# Refining an antibody Fv against excinuclease ABC subunit C

The target, from bacterial excinuclease ABC subunit C: MFFYTYVLLSLKDKRMYTGYTSDLDLRIIQHNKGNVVSTKDRRPLKLIYYEACLSQSSALKREKYLKTTYGKRYLKNRINFEEIITQGKGSC

The starting antibody Fv: VH: QVQLVQSGAEVKKPGASVKVSCKAFGYTFTSYLIHWVRQAPGQGLEWVGWIYLGRGFTKYAQKFQGRVTMTRDTSISTAYMELSRLRSDDTAVYYCARGDLIYYTGELDVWGQGTMVTVSS VL: DIQMTQSPSSVSASVGDRVTIACRASQDISILLNWYQQRPGKAPQLLIYAASNLQSGVPSRFSGSGSGTDFTLTINSLQPEDFATYYCQQDYNWYVTFGGGTKLEIK

Modelled complex:
Amino acid sequence: MFFYTYVLLSLKDKRMYTGYTSDLDLRIIQHNKGNVVSTKDRRPLKLIYYEACLSQSSALKREKYLKTTYGKRYLKNRINFEEIITQGKGSC
Amino acid sequence: QVQLVQSGAEVKKPGASVKVSCKAFGYTFTSYLIHWVRQAPGQGLEWVGWIYLGRGFTKYAQKFQGRVTMTRDTSISTAYMELSRLRSDDTAVYYCARGDLIYYTGELDVWGQGTMVTVSS
Amino acid sequence: DIQMTQSPSSVSASVGDRVTIACRASQDISILLNWYQQRPGKAPQLLIYAASNLQSGVPSRFSGSGSGTDFTLTINSLQPEDFATYYCQQDYNWYVTFGGGTKLEIK
């Protein structure tokens, strides 16, 4: 059974949200349907990154790291946010 | 490439049931929602419900709760909508449309061609 | 249920005109509003998502604006292919609703 550390990009405020889940697809639906208080007002949200591993504690530890300044820098270096924001959806 | 193909037109009597199919091509079926939307002749669009194709979770419009069942068969990339206890005001074109799970922004980006369901005595 | 009210229900215009269609939600839906075009005898097609973002392949003469409860679709310099019915749609919660539609007719 895999555990997920994931990153959503808010198309409203252009900022990241990092979380943990054991069911990635269901969690994304919950976020975008307004069932997660911390992201309800930041919708719509786009999944831009995730990691999967067999250790729940490792996934939780990774979530903590990715929320730090160092973790955010890692994500910025790995992910082309500009490309993701403009990809196929007509950002004008 | 990405396409939803629906089953053919149906003619039914009041009290019967109808089951409309929607077959997906050109994408990973289980990563999406399928919405069902109907349009009575000369009228606007009316949302019936959605199904999450990966786990089979559903939400139905209140008006259809208890009369509609949405299912899917992932082995053939097909979604189904069944509407029971049909009446004449169920006469409409029934569309399936997909919502993107990964880049989900609430929009219906691909639509089927529609299935005409006629309910008459 | 979140009710979506479109106005006008129909509008007559000429090629080259600028047309504005309004959509109002019965409650705050943030920017979670989409626009669709439906030509006669065809399935709807997505035009605009999240209030103001053009779907790929949609001409730049279409634009959307608004947030909260009041939203606008604008078509600059109408073309013959733009004569169709336009629908707004909210996806703020588990339940989806459409506006009643606006039929755009050639004058």
């Amino acid at each position: 059974m895999f555990f997920y550390t994931y990153v959503l990009l808010s198309l409203k405020d252009k900022r990241m949200y990092t979380g943990y889940t054991s069911d990635l697809d269901l969690r994304i639906i919950q976020h975008n349907k307004g069932n997660v208080v911390s992201t309800k007002d930041r919708r719509p949200l786009k999944l831009i990154y995730y990691e999967a591993c067999l250790s729940q504690s490792s996934a939780l530890k990774r979530e903590k790291y990715l929320k730090t300044t160092y973790g955010k820098r890692y994500l910025k270096n790995r992910i082309n946010f500009e490309e993701i924001i403009t990809q196929g959806k007509g950002s004008c | 490439q990405v396409q939803l193909v629906q089953s053919g037109a149906e003619v039914k009597k009041p009290g019967a049931s109808v089951k409309v199919s929607c077959k997906a091509f050109g994408y990973t079926f289980t990563s999406y929602l399928i919405h069902w939307v109907r349009q009575a002749p000369g009228q606007g669009l009316e949302w019936v419900g959605w199904i999450y194709l990966g786990r089979g979770f559903t939400k139905y419009a209140q008006k259809f709760q208890g009369r509609v069942t949405m299912t899917r068969d992932t082995s053939i990339s097909t979604a189904y909508m069944e509407l029971s206890r049909l009446r004449s005001d169920d006469t409409a074109v029934y569309y399936c449309a997909r919502g993107d799970l990964i880049y989900y922004t609430g929009e219906l980006d691909v639509w089927g061609q529609g299935t005409m369901v006629t309910v008459s005595s | 249920d979140i009710q979506m009210t479109q106005s006008p229900s129909s509008v007559s215009a000429s090629v080259g005109d600028r047309v504005t269609i309004a959509c109002r939600a019965s409650q705050d839906i943030s920017i979670l509003l989409n626009w669709y075009q439906q030509r006669p005898g065809k399935a709807p097609q997505l035009l605009i998502y999240a209030a103001s973002n053009l779907q790929s392949g949609v001409p730049s003469r279409f634009s959307g604006s608004g947030s909260g409860t009041d939203f606008t679709l604008t078509i600059n310099s109408l073309q013959p292919e733009d004569f169709a019915t336009y629908y707004c749609q909210q996806d703020y919660n588990w339940y989806v609703t459409f506006g009643g539609g606006t039929k755009l007719e050639i004058k």

The site spans helical residues (Asp25, Leu26, Ile28, Ile29, Asn32, Lys33), a strand (Leu45 to Leu47) and loop residues including Leu11, Lys12, Asp23, Arg43, Pro44 and Lys89. Binder residues carry HC or LC, for heavy or light chain, and unlabelled residues are the target's. Numbering is sequential along each chain.

All structures and changes in binding here are computed, not measured.

## Candidate 1: LC Y92E

LC Tyr92, in CDR-L3, makes a backbone hydrogen bond to Arg43. Can glutamate here be regarded as beneficial for predicted engagement of the target?

Result: No, it is predicted to be detrimental. No reliable pose emerges to explain why an acid fails beside an arginine.

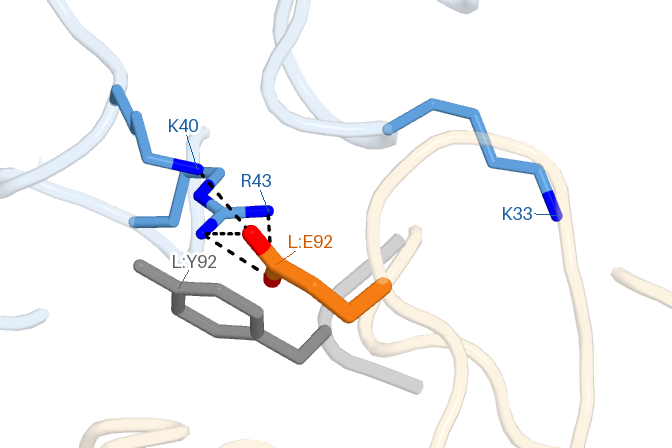
LC Y92E near Lys33, Lys40 and Arg43, with the old side chain gray, the new one orange and target residues blue. These views use one predicted model apiece and draw its polar contacts as dashes; the text counts only contacts that most of the models share.

## Candidate 2: HC R55H + LC I31R + LC A50I

HC Arg55 (CDR-H2) forms a salt bridge with Asp23. LC Ile31 (CDR-L1) touches Lys12 and, like LC Ala50 (CDR-L2), Pro44. Does replacing all three sacrifice predicted binding strength?

Result: Yes, much computed strength is sacrificed. The pose is uncertain. A lost ion pair or crowding at Pro44 could contribute, but no single replacement can be blamed.

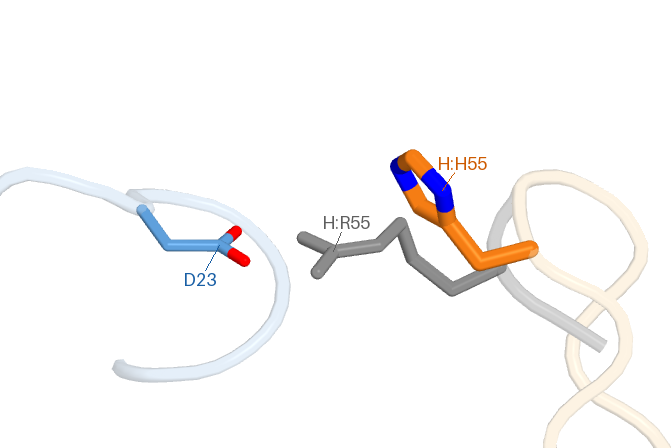
HC R55H near Asp23, laid onto the earlier design's pose.

## Candidate 3: LC L32F

LC Leu32, in CDR-L1, rests against Arg43 and Pro44. Does phenylalanine give better predicted affinity than the best design so far has?

Result: No, far poorer predicted affinity. The variant cannot be placed reliably; perhaps a rigid ring is too large for this space.

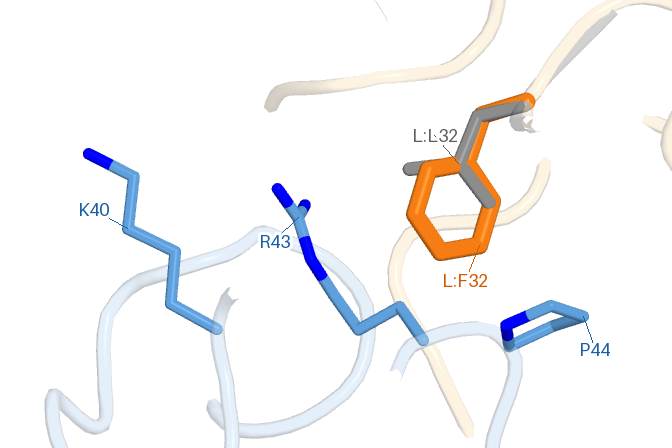
LC L32F near Lys40, Arg43 and Pro44, overlaid on the earlier pose.

## Candidate 4: LC D91K

LC Asp91, in CDR-L3, forms a salt bridge with Lys33. Would the lysine variant be predicted to bind less well than the best design so far?

Result: Yes, much weaker binding is predicted. Its contacts are unresolved, but reversing the charge probably turns attraction into repulsion.

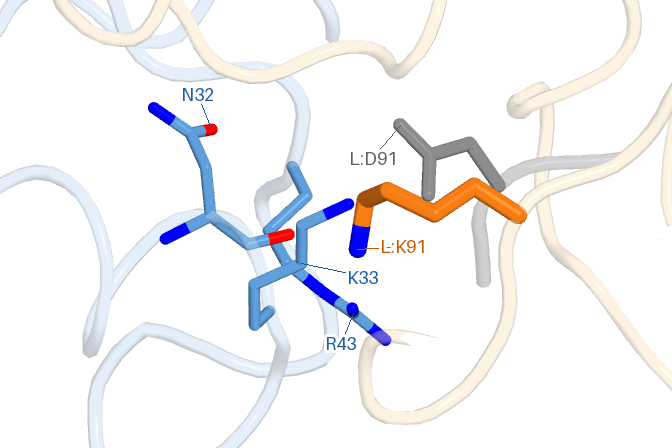
LC D91K near Asn32, Lys33 and Arg43, overlaid on the earlier pose.

## Candidate 5: LC S30G

LC Ser30, in CDR-L1, hydrogen-bonds to Lys12. How would you describe glycine's impact on predicted binding?

Result: Strongly negative, most likely. No dependable pose is found. Glycine removes the hydroxyl and may also loosen the loop.

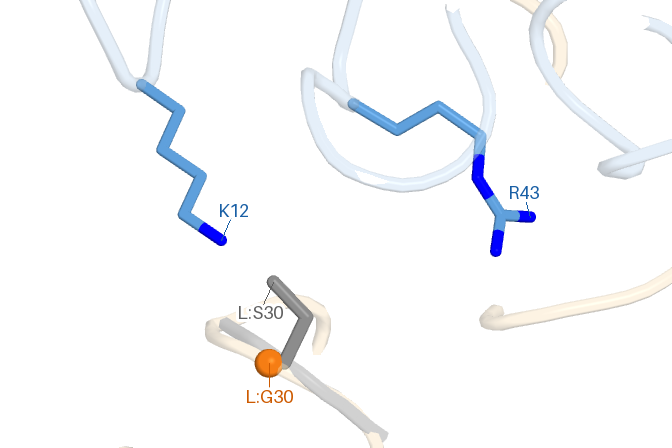
LC S30G near Lys12 and Arg43, overlaid on the earlier pose.

## Candidate 6: HC Y103T + LC W94N

HC Tyr103 (CDR-H3) leans on Lys46. LC Trp94 (CDR-L3) covers Ile29, Lys33 and Asn35, hydrogen-bonding to the last. Can shrinking both be regarded as beneficial for modelled engagement?

Result: No, it is predicted to be inconsequential, and neither is kept. HC Thr103 touches Lys46 and Lys89, and LC Asn94 retains only the hydrogen bond. Light-chain contacts with Lys12 disappear, as does LC Ala50's with Pro44. Gains and losses may cancel.

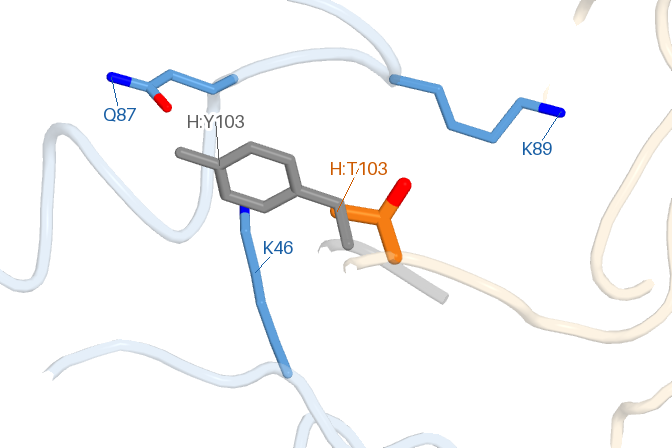
HC Y103T near Lys46, Gln87 and Lys89.

## Candidate 7: HC Y52T + HC Y103W

HC Tyr52 (CDR-H2) lies against Asp25 and Ile29 and hydrogen-bonds to Asp25, while HC Tyr103 contacts Lys46. Does this pair of replacements sacrifice modelled strength?

Result: Yes, predicted strength is sacrificed. The pose is unreliable. Threonine may fall short of Asp25, or tryptophan may crowd the strand.

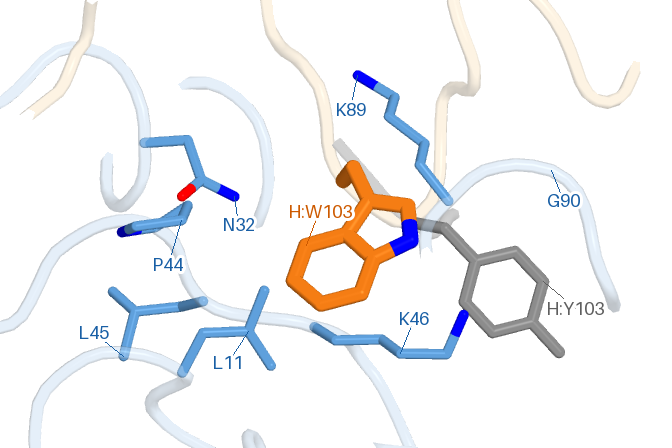
HC Y103W among target residues including Pro44, Leu45, Lys46 and Lys89.

## Candidate 8: HC D109T

HC Asp109, in CDR-H3, only grazes Lys89. Does threonine give better computed affinity than the best design so far has?

Result: Yes, better computed affinity, and it is carried forward. HC Thr109 makes no lasting target contact, and HC Tyr52 loses its hydrogen bond to Asp25, so the contacts do not explain the gain.

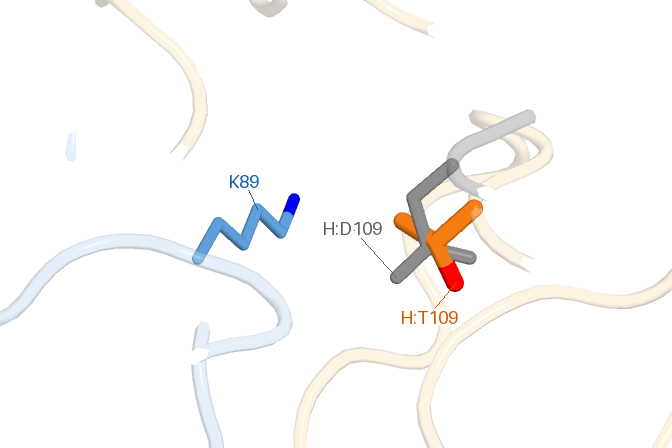
HC D109T near Lys89.

## Candidate 9: HC L101I + HC E107D + LC Y92S

In CDR-H3, HC Leu101 no longer holds its starting contacts with Asp25 and Ile29, and HC Glu107 forms a salt bridge with Lys89. LC Tyr92 has its backbone bond to Arg43. Would weaker binding be predicted with all three replaced?

Result: No; better binding is predicted, and all are kept. LC Ser92 preserves the backbone bond, which apparently needs no ring. Neither new HC residue steadily contacts the target. HC Tyr52 regains its Asp25 bond, while HC Tyr103 stops packing against Lys46 and Lys89. The credit cannot be divided.

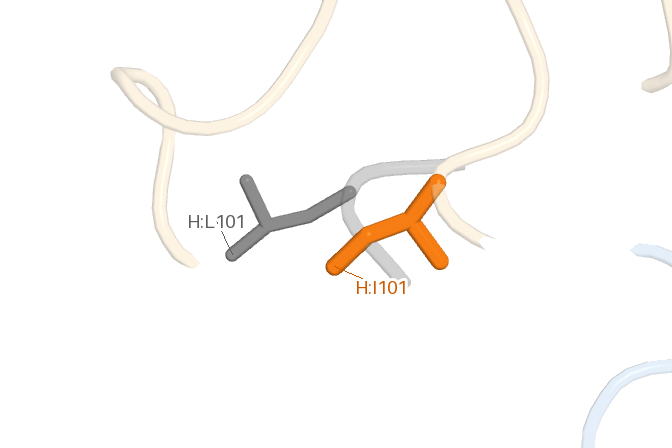
HC L101I, with no target residue close enough to draw.

## Candidate 10: HC S31T

HC Ser31, in CDR-H1, just brushes Asp25. How would you describe threonine's impact on computed binding?

Result: Negligible, most likely, so serine stays. HC Thr31 has no steady partner, though HC Phe57 gains contact with Leu26. This peripheral position seems to tolerate an extra methyl group.

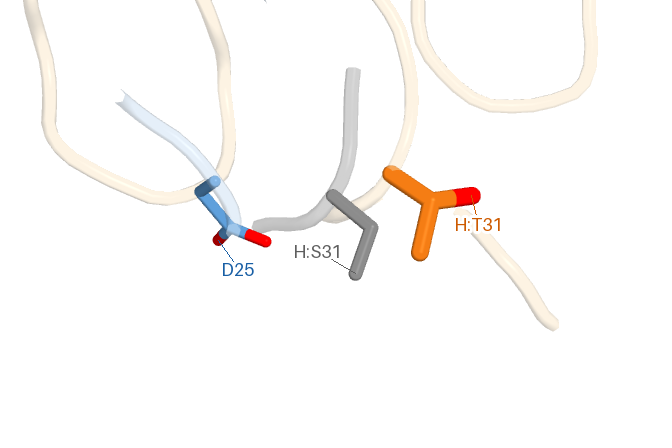
HC S31T near Asp25.

## Candidate 11: HC L53T + LC L54F

Neither HC Leu53 (CDR-H2) nor LC Leu54 (CDR-L2) consistently touches the target. Can replacing them be regarded as beneficial for predicted engagement?

Result: Yes, it is predicted to be beneficial, and both are kept. Neither new residue engages the target steadily, but HC Phe57 settles against Leu26. Candidate 10 gains that contact without improving, so the cause remains unclear.

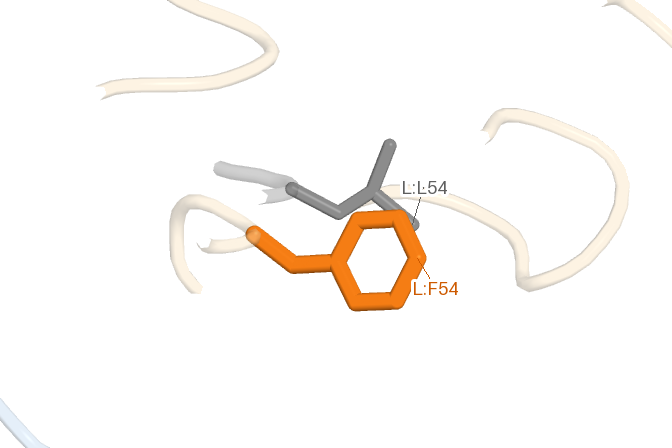
LC L54F, with no target residue close enough to draw.

## Candidate 12: HC I101F + HC T105N

In the best design so far, HC Ile101 now touches Ile29, Asn32 and Lys33, with a backbone bond to Asn32. HC Thr105, also in CDR-H3, meets Gly88 and Lys89. Do these replacements sacrifice computed strength?

Result: Yes, computed strength is sacrificed. HC Phe101 keeps the bond and covers Asp25, Ile28 and Ile29, and HC Asn105 hydrogen-bonds to Lys46. However, HC Ile102 loses Asp25 and Ile28, and HC Tyr104 loses Leu11. The new ring may displace its neighbour, though either replacement could be responsible.

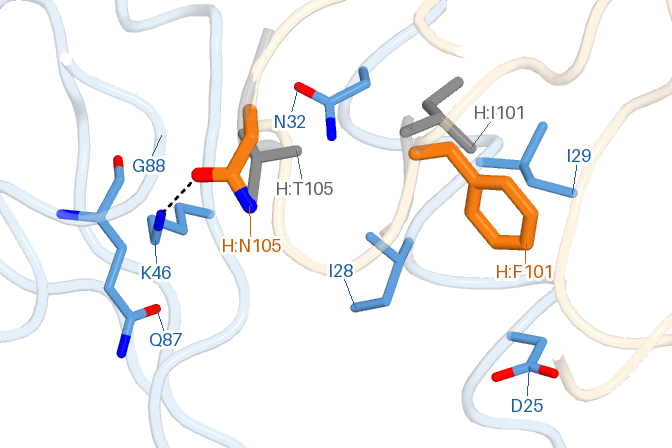
HC I101F + HC T105N among target residues including Asp25, Ile28, Ile29 and Lys46.

## Candidate 13: LC N93E

LC Asn93, in CDR-L3, makes a backbone hydrogen bond to Lys33. Does glutamate give better modelled affinity than the best design so far has?

Result: No, poorer modelled affinity. The bond survives and HC Arg55 gains a salt bridge with Asp25, but HC Ile102 loses Asp25 and HC Tyr103 its backbone bond to Lys46. The replacement may shift how CDR-H3 sits.

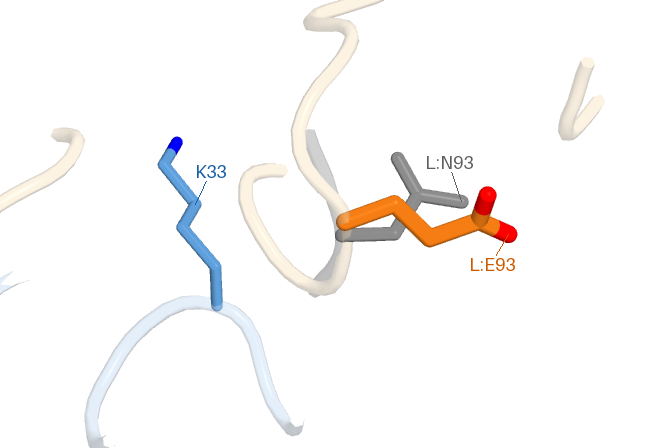
LC N93E near Lys33.

## Candidate 14: HC I101Y + LC S30D + LC L32N

HC Ile101 contacts Ile29, Asn32 and Lys33, LC Ser30 bonds to Lys12, and LC Leu32 lies against Arg43 and Pro44. Would this variant be expected to bind less well than the best design so far?

Result: Yes, far weaker binding is expected. Without a trustworthy pose, crowding at the helix and lost nonpolar contact with Pro44 are only possibilities.

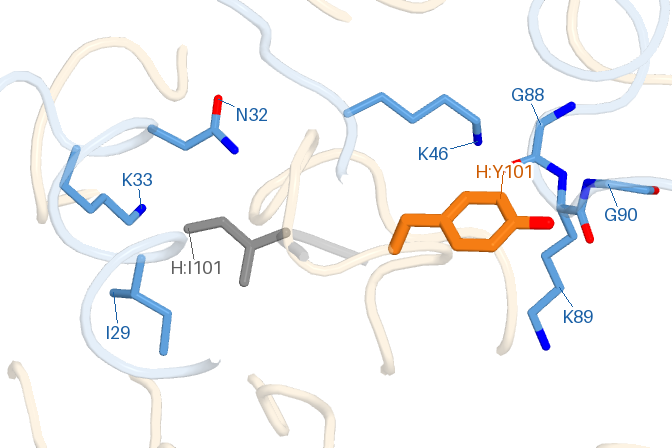
HC I101Y overlaid on the earlier pose, near target residues including Ile29, Asn32 and Lys33.

## Candidate 15: HC G99T

HC Gly99, in CDR-H3, has no stable target contact. How would you describe threonine's impact on predicted binding?

Result: Positive, most likely, and it is kept. HC Thr99 also lacks a steady partner. HC Arg55 gains a salt bridge with Asp25, while HC Ile101 loses Lys33. That bridge also appears in candidate 13, so a stiffer loop may be the better explanation.

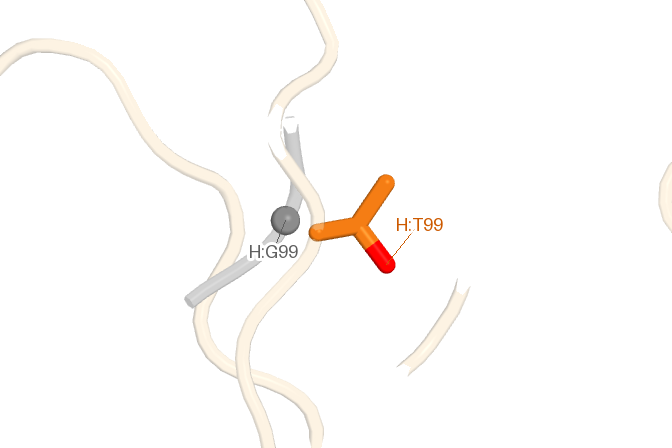
HC G99T, with no target residue close enough to draw.

## Candidate 16: HC Y104H

HC Tyr104, in CDR-H3, starts out against Asn32 and Lys33 but now rests on Leu11 and Pro44. Can histidine be regarded as beneficial for computed engagement?

Result: No, it is predicted to be highly detrimental. HC His104 merely skims Lys46, and HC Tyr103 loses its backbone bond there, although HC Thr105 reaches Pro44. The smaller, more polar ring probably covers this nonpolar patch poorly.

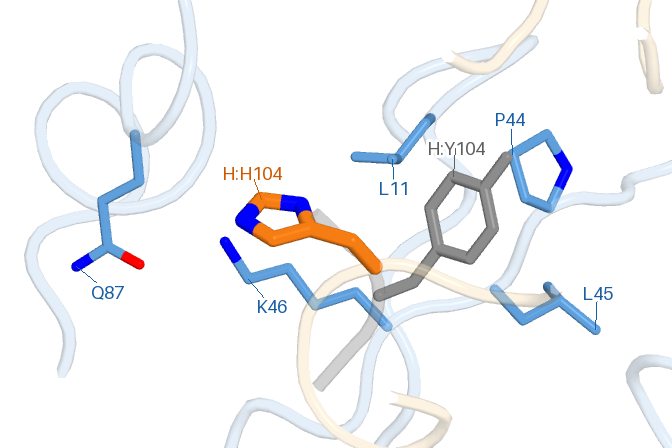
HC Y104H near Leu11, Pro44, Leu45, Lys46 and Gln87.

## Candidate 17: HC Y103E

HC Tyr103 makes a backbone bond to Lys46 and presses against Leu47. Does glutamate sacrifice predicted strength?

Result: Yes, a great deal of predicted strength. HC Glu103 holds no steady contact. HC Ser31 gains a hydrogen bond to Asp25, but HC Tyr52 and HC Arg55 lose their bonds there, and HC Ile101 its bond to Asn32. Since threonine is tolerated in candidate 6, albeit in another setting, the charge may matter more than the missing ring.

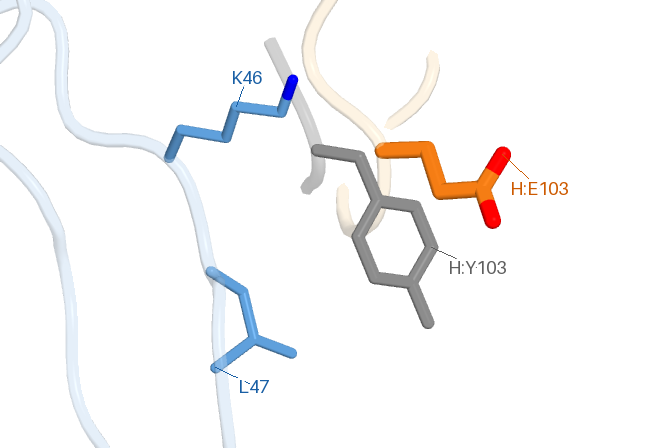
HC Y103E near Lys46 and Leu47.

## The resulting design

Candidate 15 is the overall best, predicted to bind far better than the start. It carries HC L53T + G99T + L101I + E107D + D109T and LC L54F + Y92S.

Its sequence: VH: QVQLVQSGAEVKKPGASVKVSCKAFGYTFTSYLIHWVRQAPGQGLEWVGWIYTGRGFTKYAQKFQGRVTMTRDTSISTAYMELSRLRSDDTAVYYCARTDIIYYTGDLTVWGQGTMVTVSS VL: DIQMTQSPSSVSASVGDRVTIACRASQDISILLNWYQQRPGKAPQLLIYAASNFQSGVPSRFSGSGSGTDFTLTINSLQPEDFATYYCQQDSNWYVTFGGGTKLEIK

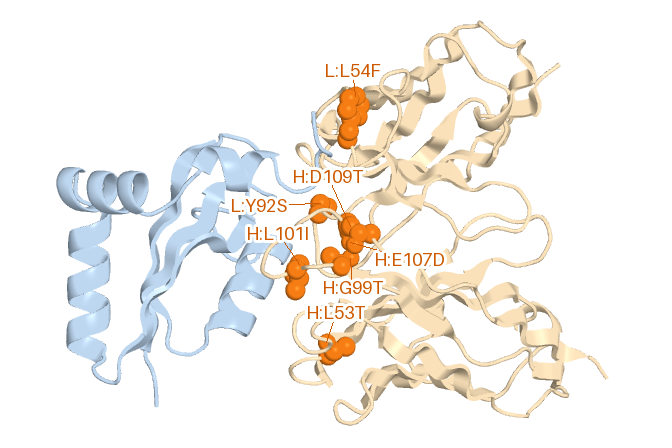
The whole final complex, target pale blue and binder pale orange, with side chains that differ from the start as orange spheres.

## What this target wants from a binder

On the light chain, the predictions favor an acid at LC 91 for Lys33, a small hydrogen-bonding side chain at LC 30 for Lys12, and a leucine-sized nonpolar one at LC 32 for Arg43 and Pro44. LC 92 bonds through the backbone, and serine suffices.

On the heavy chain, they favor tyrosine at HC 104 over Leu11 and Pro44, and an uncharged residue at HC 103 beside the strand. With less direct evidence, they favor branched aliphatic residues at HC 101 and HC 102 against the helix, tyrosine at HC 52 for Asp25, and arginine at HC 55 for Asp23 and Asp25.

The predictions argue against reversing the LC 91 charge, putting a ring at LC 32 or glycine at LC 30, and adding glutamate at LC 92, LC 93 or HC 103 merely because a basic target residue is near. Predicted gains come mostly from positions with little direct contact, which favors preserving the main contacts and exploring the loop residues around them.